Interviewer: Which surface of the target does the binder cover?

Designer: A largely hydrophobic patch of the ribosomal silencing factor RsfS from Chloroflexota, spanning a sheet, a helix and nearby loops. All structures and binding outcomes here are computed, not measured.

Interviewer: The target sequence is METAEIARKIVNAALNKQASDILLLDLRDVCSFTDYFVICNGESERQLQAICDEVDNMLAKERISPRRQQGSISSGWVILDLGNIIVHIFAPQQREFYALEDMWDKGSTVVKIL

The starting binder is MTMDEVIEKVLEAIAKAGYDADKARPKLEILKYLMGAGNGEKVKSYSYEIKDNISSLTVELESGKTTSPDIPLN

Backbone model:
Amino acid sequence: METAEIARKIVNAALNKQASDILLLDLRDVCSFTDYFVICNGESERQLQAICDEVDNMLAKERISPRRQQGSISSGWVILDLGNIIVHIFAPQQREFYALEDMWDKGSTVVKIL
Amino acid sequence: MTMDEVIEKVLEAIAKAGYDADKARPKLEILKYLMGAGNGEKVKSYSYEIKDNISSLTVELESGKTTSPDIPLN
């Protein structure tokens, strides 16, 4: 399965739990440590957990194990590092503060869902 | 030179340019984390330019990892 196809499945998993402000960014032209970011928001700790669980379930079905996971629901930022894809699941305040999409705005937006 | 030393140099330049380095530090720290540069990995080269409220940073690690983020300063 191609990396971009996996990234789109992650977007769909986040959508299934009503994540908002979803971005899929292609970073291959601007960095070498990953190929894609998936960035999305949940409005509450309960929704953040549901989004994380849905992404984890989808990855498990594809037999994909994250290299590492960092952050926490309580901190408002969960990072799932898959190597070629890094998934960022934010509470809205943390999304706005870090603004990762602005840091790599030279990347290409593949998916944008408000 | 380590990524920590690069971060401090860039933050010093940001402060000298009149910006709030405390707002920029978390973004540089997450950059270090995402590159996997937290364990004293040496930086092969870096450059930065501060212009129009943006710090444009390019970092290459001895491992060959590279990135060129823009860090908003306002």
């Amino acid at each position: 399965m191609e990396t971009a196809e996996i990234a789109r499945k992650i977007v769909n998993a986040a959508l299934n739990k009503q994540a908002s402000d979803i971005l899929l960014l292609d970073l291959r032209d601007v960095c070498s440590f990953t190929d894609y970011f998936v960035i999305c928001n949940g409005e509450s700790e309960r929704q953040l957990q549901a989004i994380c669980d849905e992404v984890d379930n989808m990855l498990a079905k594809e037999r994909i194990s994250p290299r590492r996971q960092q952050g926490s629901i309580s901190s408002g930022w969960v990072i799932l590092d898959l190597g070629n894809i890094i998934v960022h699941i934010f509470a809205p305040q943390q999304r706005e503060f870090y603004a990762l999409e602005d840091m790599w705005d030279k990347g290409s937006t593949v998916v944008k869902i408000l | 030179m380590t990524m920590d030393e690069v971060i401090e140099k860039v933050l010093e330049a940001i402060a000298k340019a009149g910006y709030d380095a405390d707002k920029a530090r978390p973004k540089l720290e997450i950059l270090k984390y995402l590159m996997g540069a937290g364990n004293g990995e040496k930086v092969k080269s870096y450059s930065y330019e501060i212009k129009d409220n943006i710090s444009s940073l390019t970092v290459e690690l001895e491992s060959g990892k590279t990135t060129s983020p823009d860090i908003p300063l306002n």

How do they meet?

Designer: The binder's second helix lies across the patch, while its third strand forms backbone hydrogen bonds with the target's Val30, Ser32 and Met103.

Interviewer: On that strand, Thr67 touches target Cys31 and Phe33 and hydrogen-bonds to Trp104. Is predicted binding enhanced by Thr67Glu?

Designer: No, greatly diminished, and no reliable binding arrangement emerges. Glutamate probably forces a charge into a snug site suited to a small, neutral side chain.

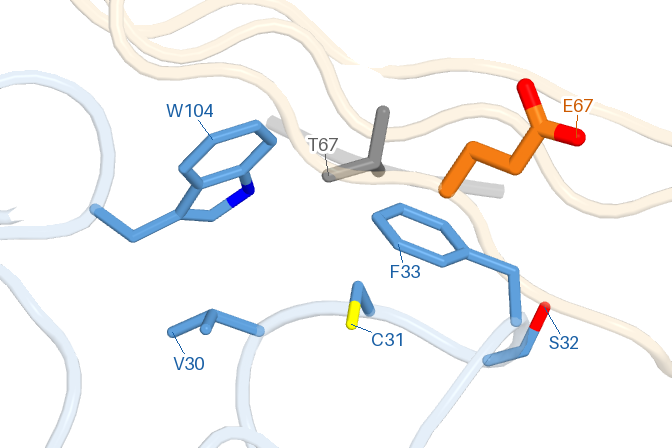
Thr67Glu overlaid on the earlier pose near target Cys31, Phe33 and Trp104, with the old side chain gray, the new one orange and target residues blue. Dashes in these pictures mark polar contacts in a single prediction; the text counts only contacts that most of the models share.

Interviewer: Nearby, Thr66 bonds to target Ser32, Ser68 bonds to Val30, and Pro69 touches Met103 and Trp104. Is Thr66Asn with Ser68Glu and Pro69Val expected to bind worse?

Designer: No, far better, and it becomes the current lead. The backbone bonds persist and Val69 keeps only Trp104, while binder Leu34 gains target His88 and Asp70 settles against Asp105. Losing proline may relax the strand, but this design cannot separate the three changes.

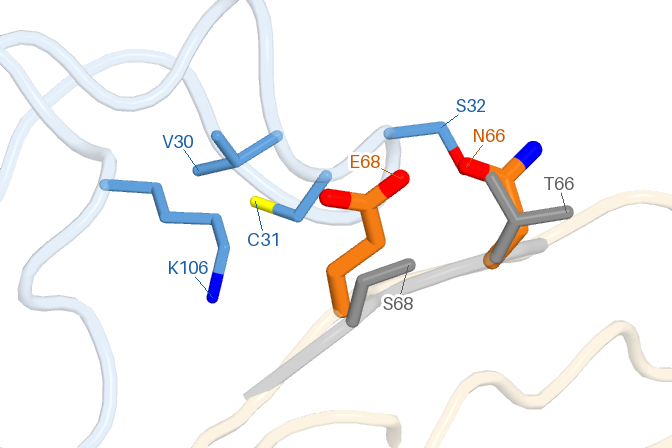
Thr66Asn and Ser68Glu beside target Val30, Cys31, Ser32 and Lys106.

Interviewer: In the helix, Ile30 touches target Trp77 and Tyr98, Leu31 touches Trp104, and Tyr33 meets Arg68, Gln70 and Ile79. Would Ile30Tyr, Leu31Asp and Tyr33Phe make a stronger or weaker candidate?

Designer: Much weaker, it seems, with no dependable modelled complex. Aspartate against tryptophan is a plausible culprit, since burying a charge is costly, though the others could contribute.

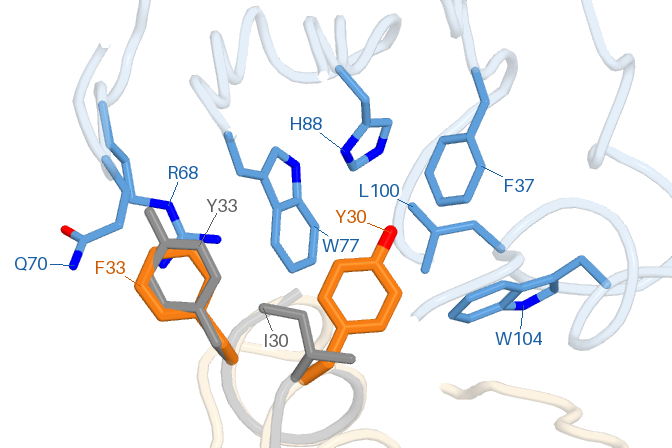
Tyr33Phe and Ile30Tyr overlaid on the earlier pose near target Arg68, Gln70 and Trp77.

Interviewer: Leu34 sits among target Phe33, Ile86, His88 and Trp104. Asn66 bonds to Ser32, and Asp70 bonds to Met103 and pairs with Lys106 beside Asp105. What happens with Leu34Trp, Asn66Thr and Asp70Arg?

Designer: Predicted binding deteriorates sharply. Trp34 adds target Trp77 and Arg70 forms a salt bridge with Asp105 instead, but binder Tyr33 loses Ile79 and Thr67 loses Cys31. The large ring may be displacing its neighbors.

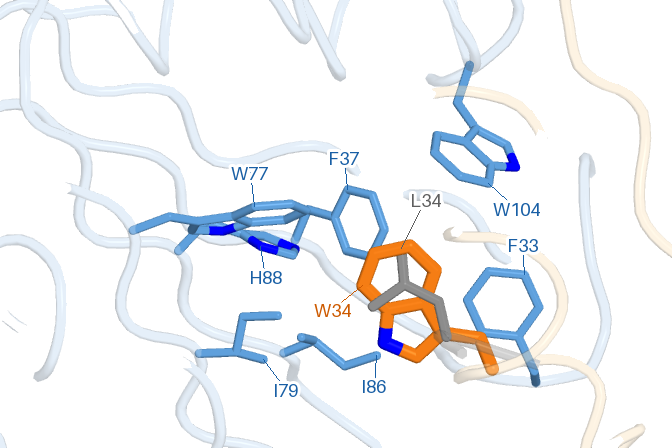
Leu34Trp among target Phe33, Trp77, Ile86, His88 and Trp104.

Interviewer: Gly36, in a loop, grazes target Arg68, Lys65 on the strand brushes Ser32 and Phe33, and Glu68 bonds to Val30. Do Gly36Leu, Lys65Gln and Glu68Lys enhance predicted binding?

Designer: No, they diminish it. Leu36 rests on Arg68 and Gln65 hydrogen-bonds to Ser32 and Phe33, yet binder Leu34 loses His88. Lys68 keeps its backbone bond but might be repelled by target Lys106. No single change can be blamed.

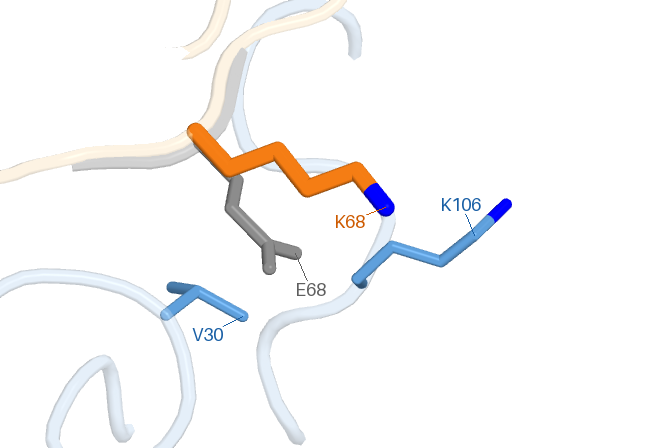
Glu68Lys near target Val30 and Lys106.

Interviewer: Lys27, in the helix, lies against target Met103. Is Lys27Leu predicted to bind worse?

Designer: Yes, far worse, with no trustworthy placement. The site may need lysine's slender, flexible chain, which can cover a hydrophobic surface while keeping its charged tip in water.

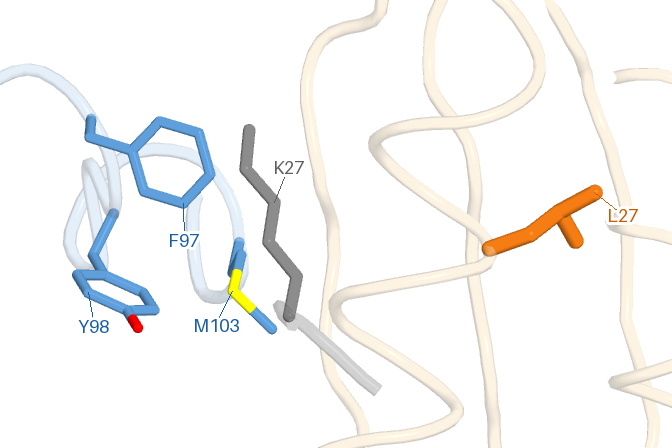
Lys27Leu overlaid on the earlier pose near target Phe97, Tyr98 and Met103.

Interviewer: Take Lys27Ile at that Met103 contact, Leu34Ala in the pocket by target Phe33, and Asp70Leu beside Lys106. A stronger or weaker candidate?

Designer: Far weaker, it seems, and the modelled arrangement is uncertain. Alanine would leave a cavity, leucine cannot form the salt bridge, and the lysine is gone again. Any of these might suffice.

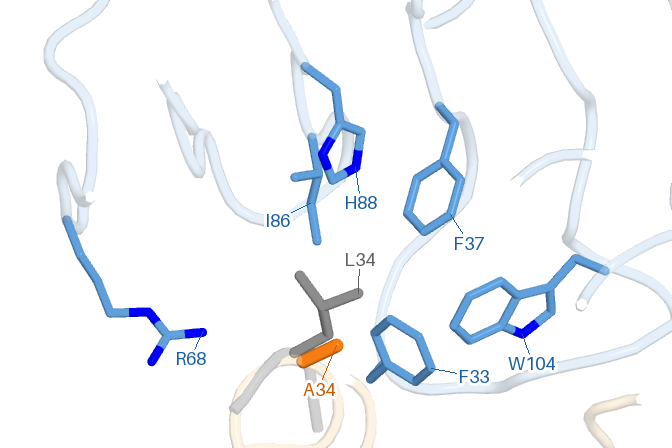
Leu34Ala overlaid on the earlier pose among target Phe33, Ile86, His88 and Trp104.

Interviewer: Pro72, farther along the strand, has no lasting target contact. What happens with Pro72Asn?

Designer: Binding probably improves, and this becomes the current lead. Asn72 has no lasting contact either, so contacts don't explain the gain. The strand's own shape might benefit.

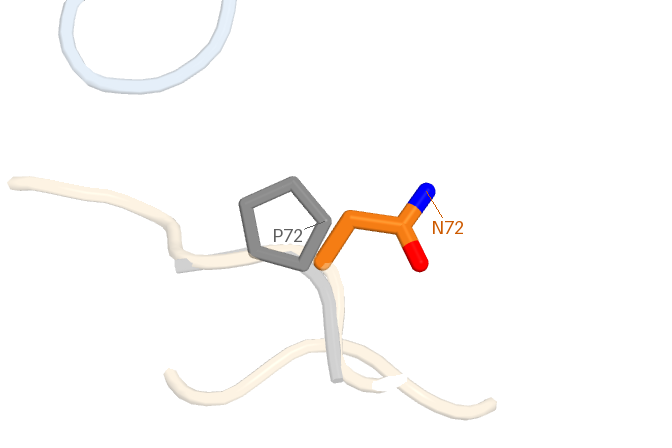
Pro72Asn, with no target residue close enough to draw.

Interviewer: Lys65 only skims target Ser32 and Phe33. Does Lys65Val enhance predicted binding?

Designer: Yes, and it joins the current lead. Val65 still only skims them, while binder Lys27 gains target Phe97. Valine's branched side chain favors strands, so it may steady the binder.

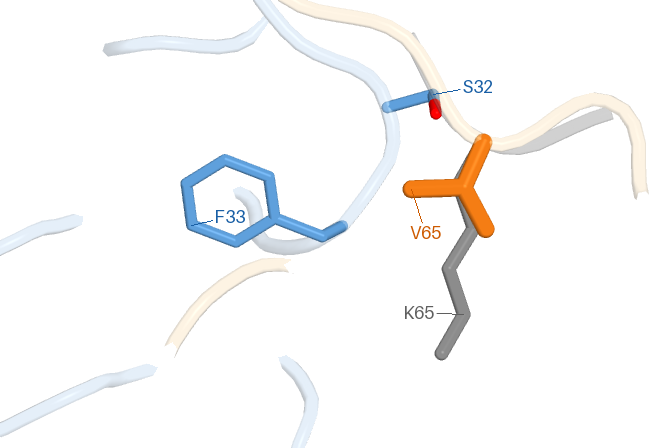
Lys65Val beside target Ser32 and Phe33.

Interviewer: Lys27 now touches target Phe97, Tyr98 and Met103 and bonds to Phe97's backbone. Ile30 touches Trp77 and Tyr98, and Asn66 bonds to Ser32. Is Lys27Leu with Ile30Leu and Asn66Gln expected to bind worse?

Designer: Yes, far worse, without a credible complex. Leucine cannot supply lysine's hydrogen bond, and Lys27Leu alone has a similar effect, so we learn little about the other changes.

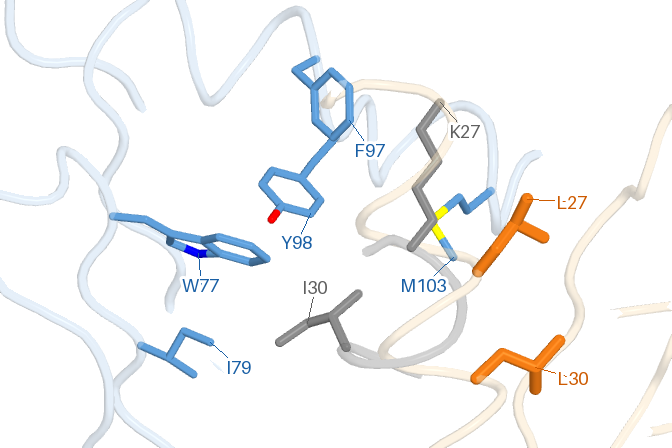
Lys27Leu and Ile30Leu overlaid on the earlier pose near target Trp77, Phe97, Tyr98 and Met103.

Interviewer: Consider Leu34Phe in the pocket by target Phe33, Glu68Asp at the Val30 bond, and Asp70Glu at the Lys106 salt bridge. Stronger or weaker?

Designer: Much weaker, the predictions suggest. Phe34 keeps leucine's partners and Asp68 keeps its bond, but Glu70 loses the salt bridge while staying near negative Asp105. Binder Met35 also loses Phe33. Both ring bulk and a misplaced charge could matter.

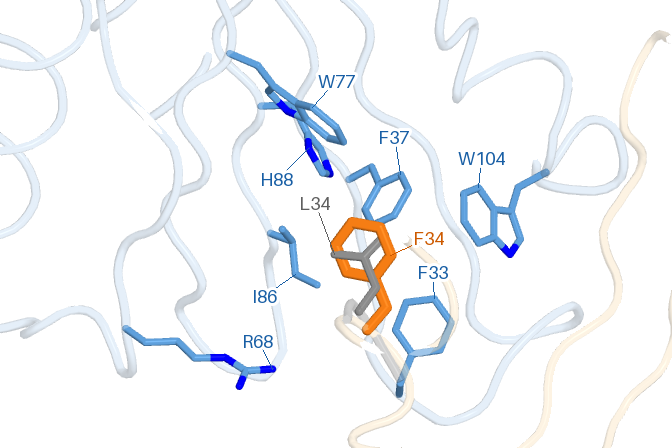
Leu34Phe among target Phe33, Ile86, His88 and Trp104.

Interviewer: What happens with Leu34Tyr alone, where leucine touches target Phe33, Ile86, His88 and Trp104?

Designer: Binding probably deteriorates. Tyrosine reaches target Phe37 too, and some contacts appear elsewhere, but binder Met35 loses Phe33 and Thr67 loses its bond to Val30. The pocket seems to admit a ring only by shifting the surrounding fit.

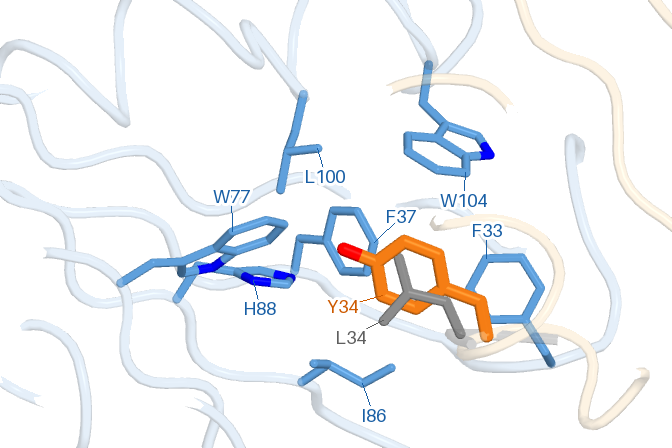
Leu34Tyr among target Phe33, Phe37, Ile86, His88 and Trp104.

Interviewer: Is predicted binding enhanced by Lys27Phe against target Phe97, Leu34Trp in that pocket, and Asn66Val at the Ser32 bond?

Designer: No, greatly diminished, with no convincing placement. Two bulky rings may crowd the helix's contact face, and phenylalanine lacks lysine's bonding tip. Valine's part is unknown.

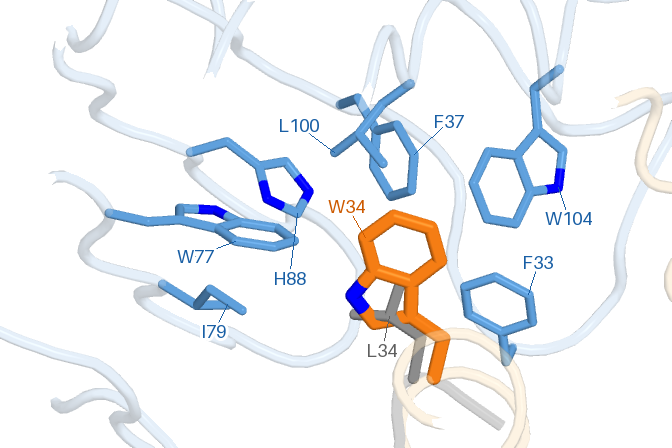
Leu34Trp overlaid on the earlier pose near target Phe33, Trp77, His88 and Trp104.

Interviewer: Take Leu34Glu in the same pocket, Val65Ile at the edge of target Ser32 and Phe33, and Glu68Phe at the Val30 bond. Is that expected to bind worse?

Designer: Yes, far worse, and no reliable complex emerges. A charge in the hydrophobic pocket is the likeliest cause, though it isn't isolated.

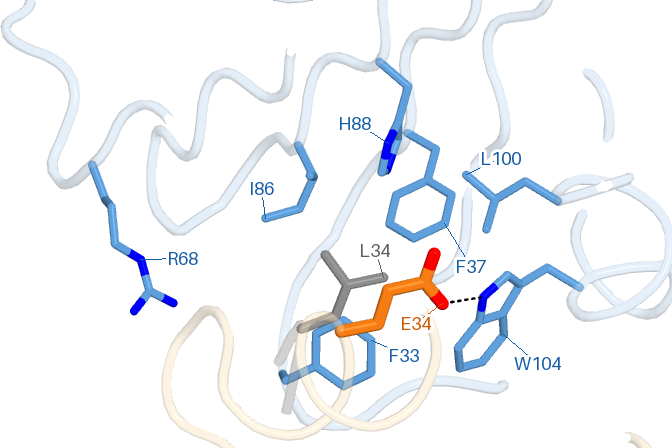
Leu34Glu overlaid on the earlier pose among target Phe33, Ile86, His88 and Trp104.

Interviewer: Val69 rests on target Trp104. Would Val69Pro be a stronger or weaker candidate?

Designer: Far weaker, it seems. Proline still touches Trp104, but binder Leu34 loses His88 and Asp70 loses its packing against Asp105. Those are the contacts that arrive with Pro69Val, suggesting valine drives much of that earlier gain, perhaps by freeing the backbone.

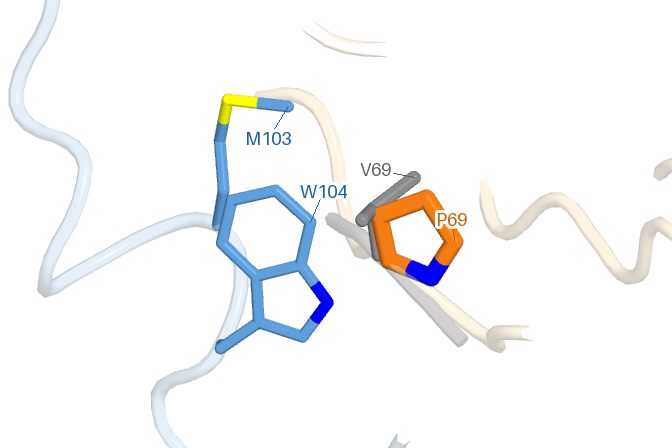
Val69Pro beside target Met103 and Trp104.

Interviewer: Glu68 meets target Val30 through its backbone. What happens with Glu68Pro?

Designer: Binding probably stays level, and the current lead stands. Proline lacks the amide hydrogen and loses that bond, but nestles against Val30 and gains a backbone bond to target Trp104. These gains may offset this and several losses nearby.

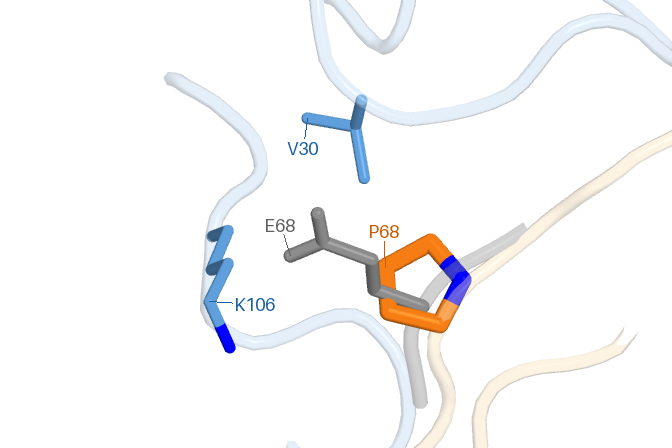
Glu68Pro near target Val30 and Lys106.

Interviewer: Which design is best overall?

Designer: The one carrying Lys65Val, Thr66Asn, Ser68Glu, Pro69Val and Pro72Asn, predicted to bind far better than the start, with a confidently modelled interface.

Its sequence is MTMDEVIEKVLEAIAKAGYDADKARPKLEILKYLMGAGNGEKVKSYSYEIKDNISSLTVELESGVNTEVDINLN

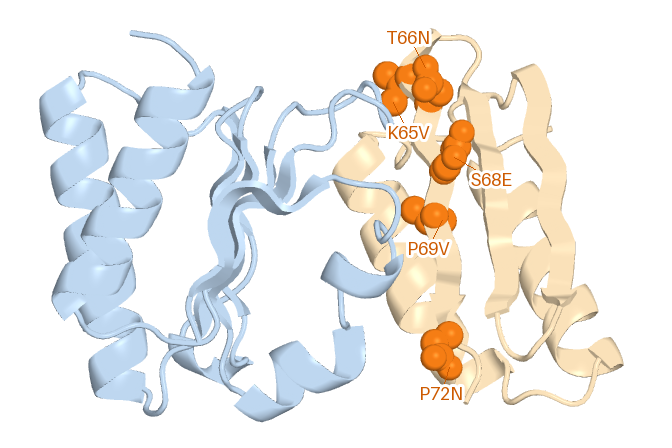
The final complex, with the target pale blue, the binder pale orange and side chains that differ from the start as orange spheres.

Interviewer: So what does this target want from a binder?

Designer: On the helix, the predictions favor Lys27 against the target's Phe97, Tyr98 and Met103, and a medium-sized aliphatic Leu34 among Phe33, Ile86, His88 and Trp104. Pro26, Ile30, Leu31, Tyr33 and Met35 complete that face, though none is tested alone.

On the strand, they favor backbone bonds from positions 66, 68 and 70, small neutral Thr67, Val69 against target Trp104, and probably Asp70 pairing with Lys106. Val65 and Asn72 seem to help indirectly.

They argue against hydrophobic replacements at 27, rings or charge at 34, glutamate at 67, and proline at 69, although 68 tolerates it. Extra contacts are no bargain when they disturb the existing fit.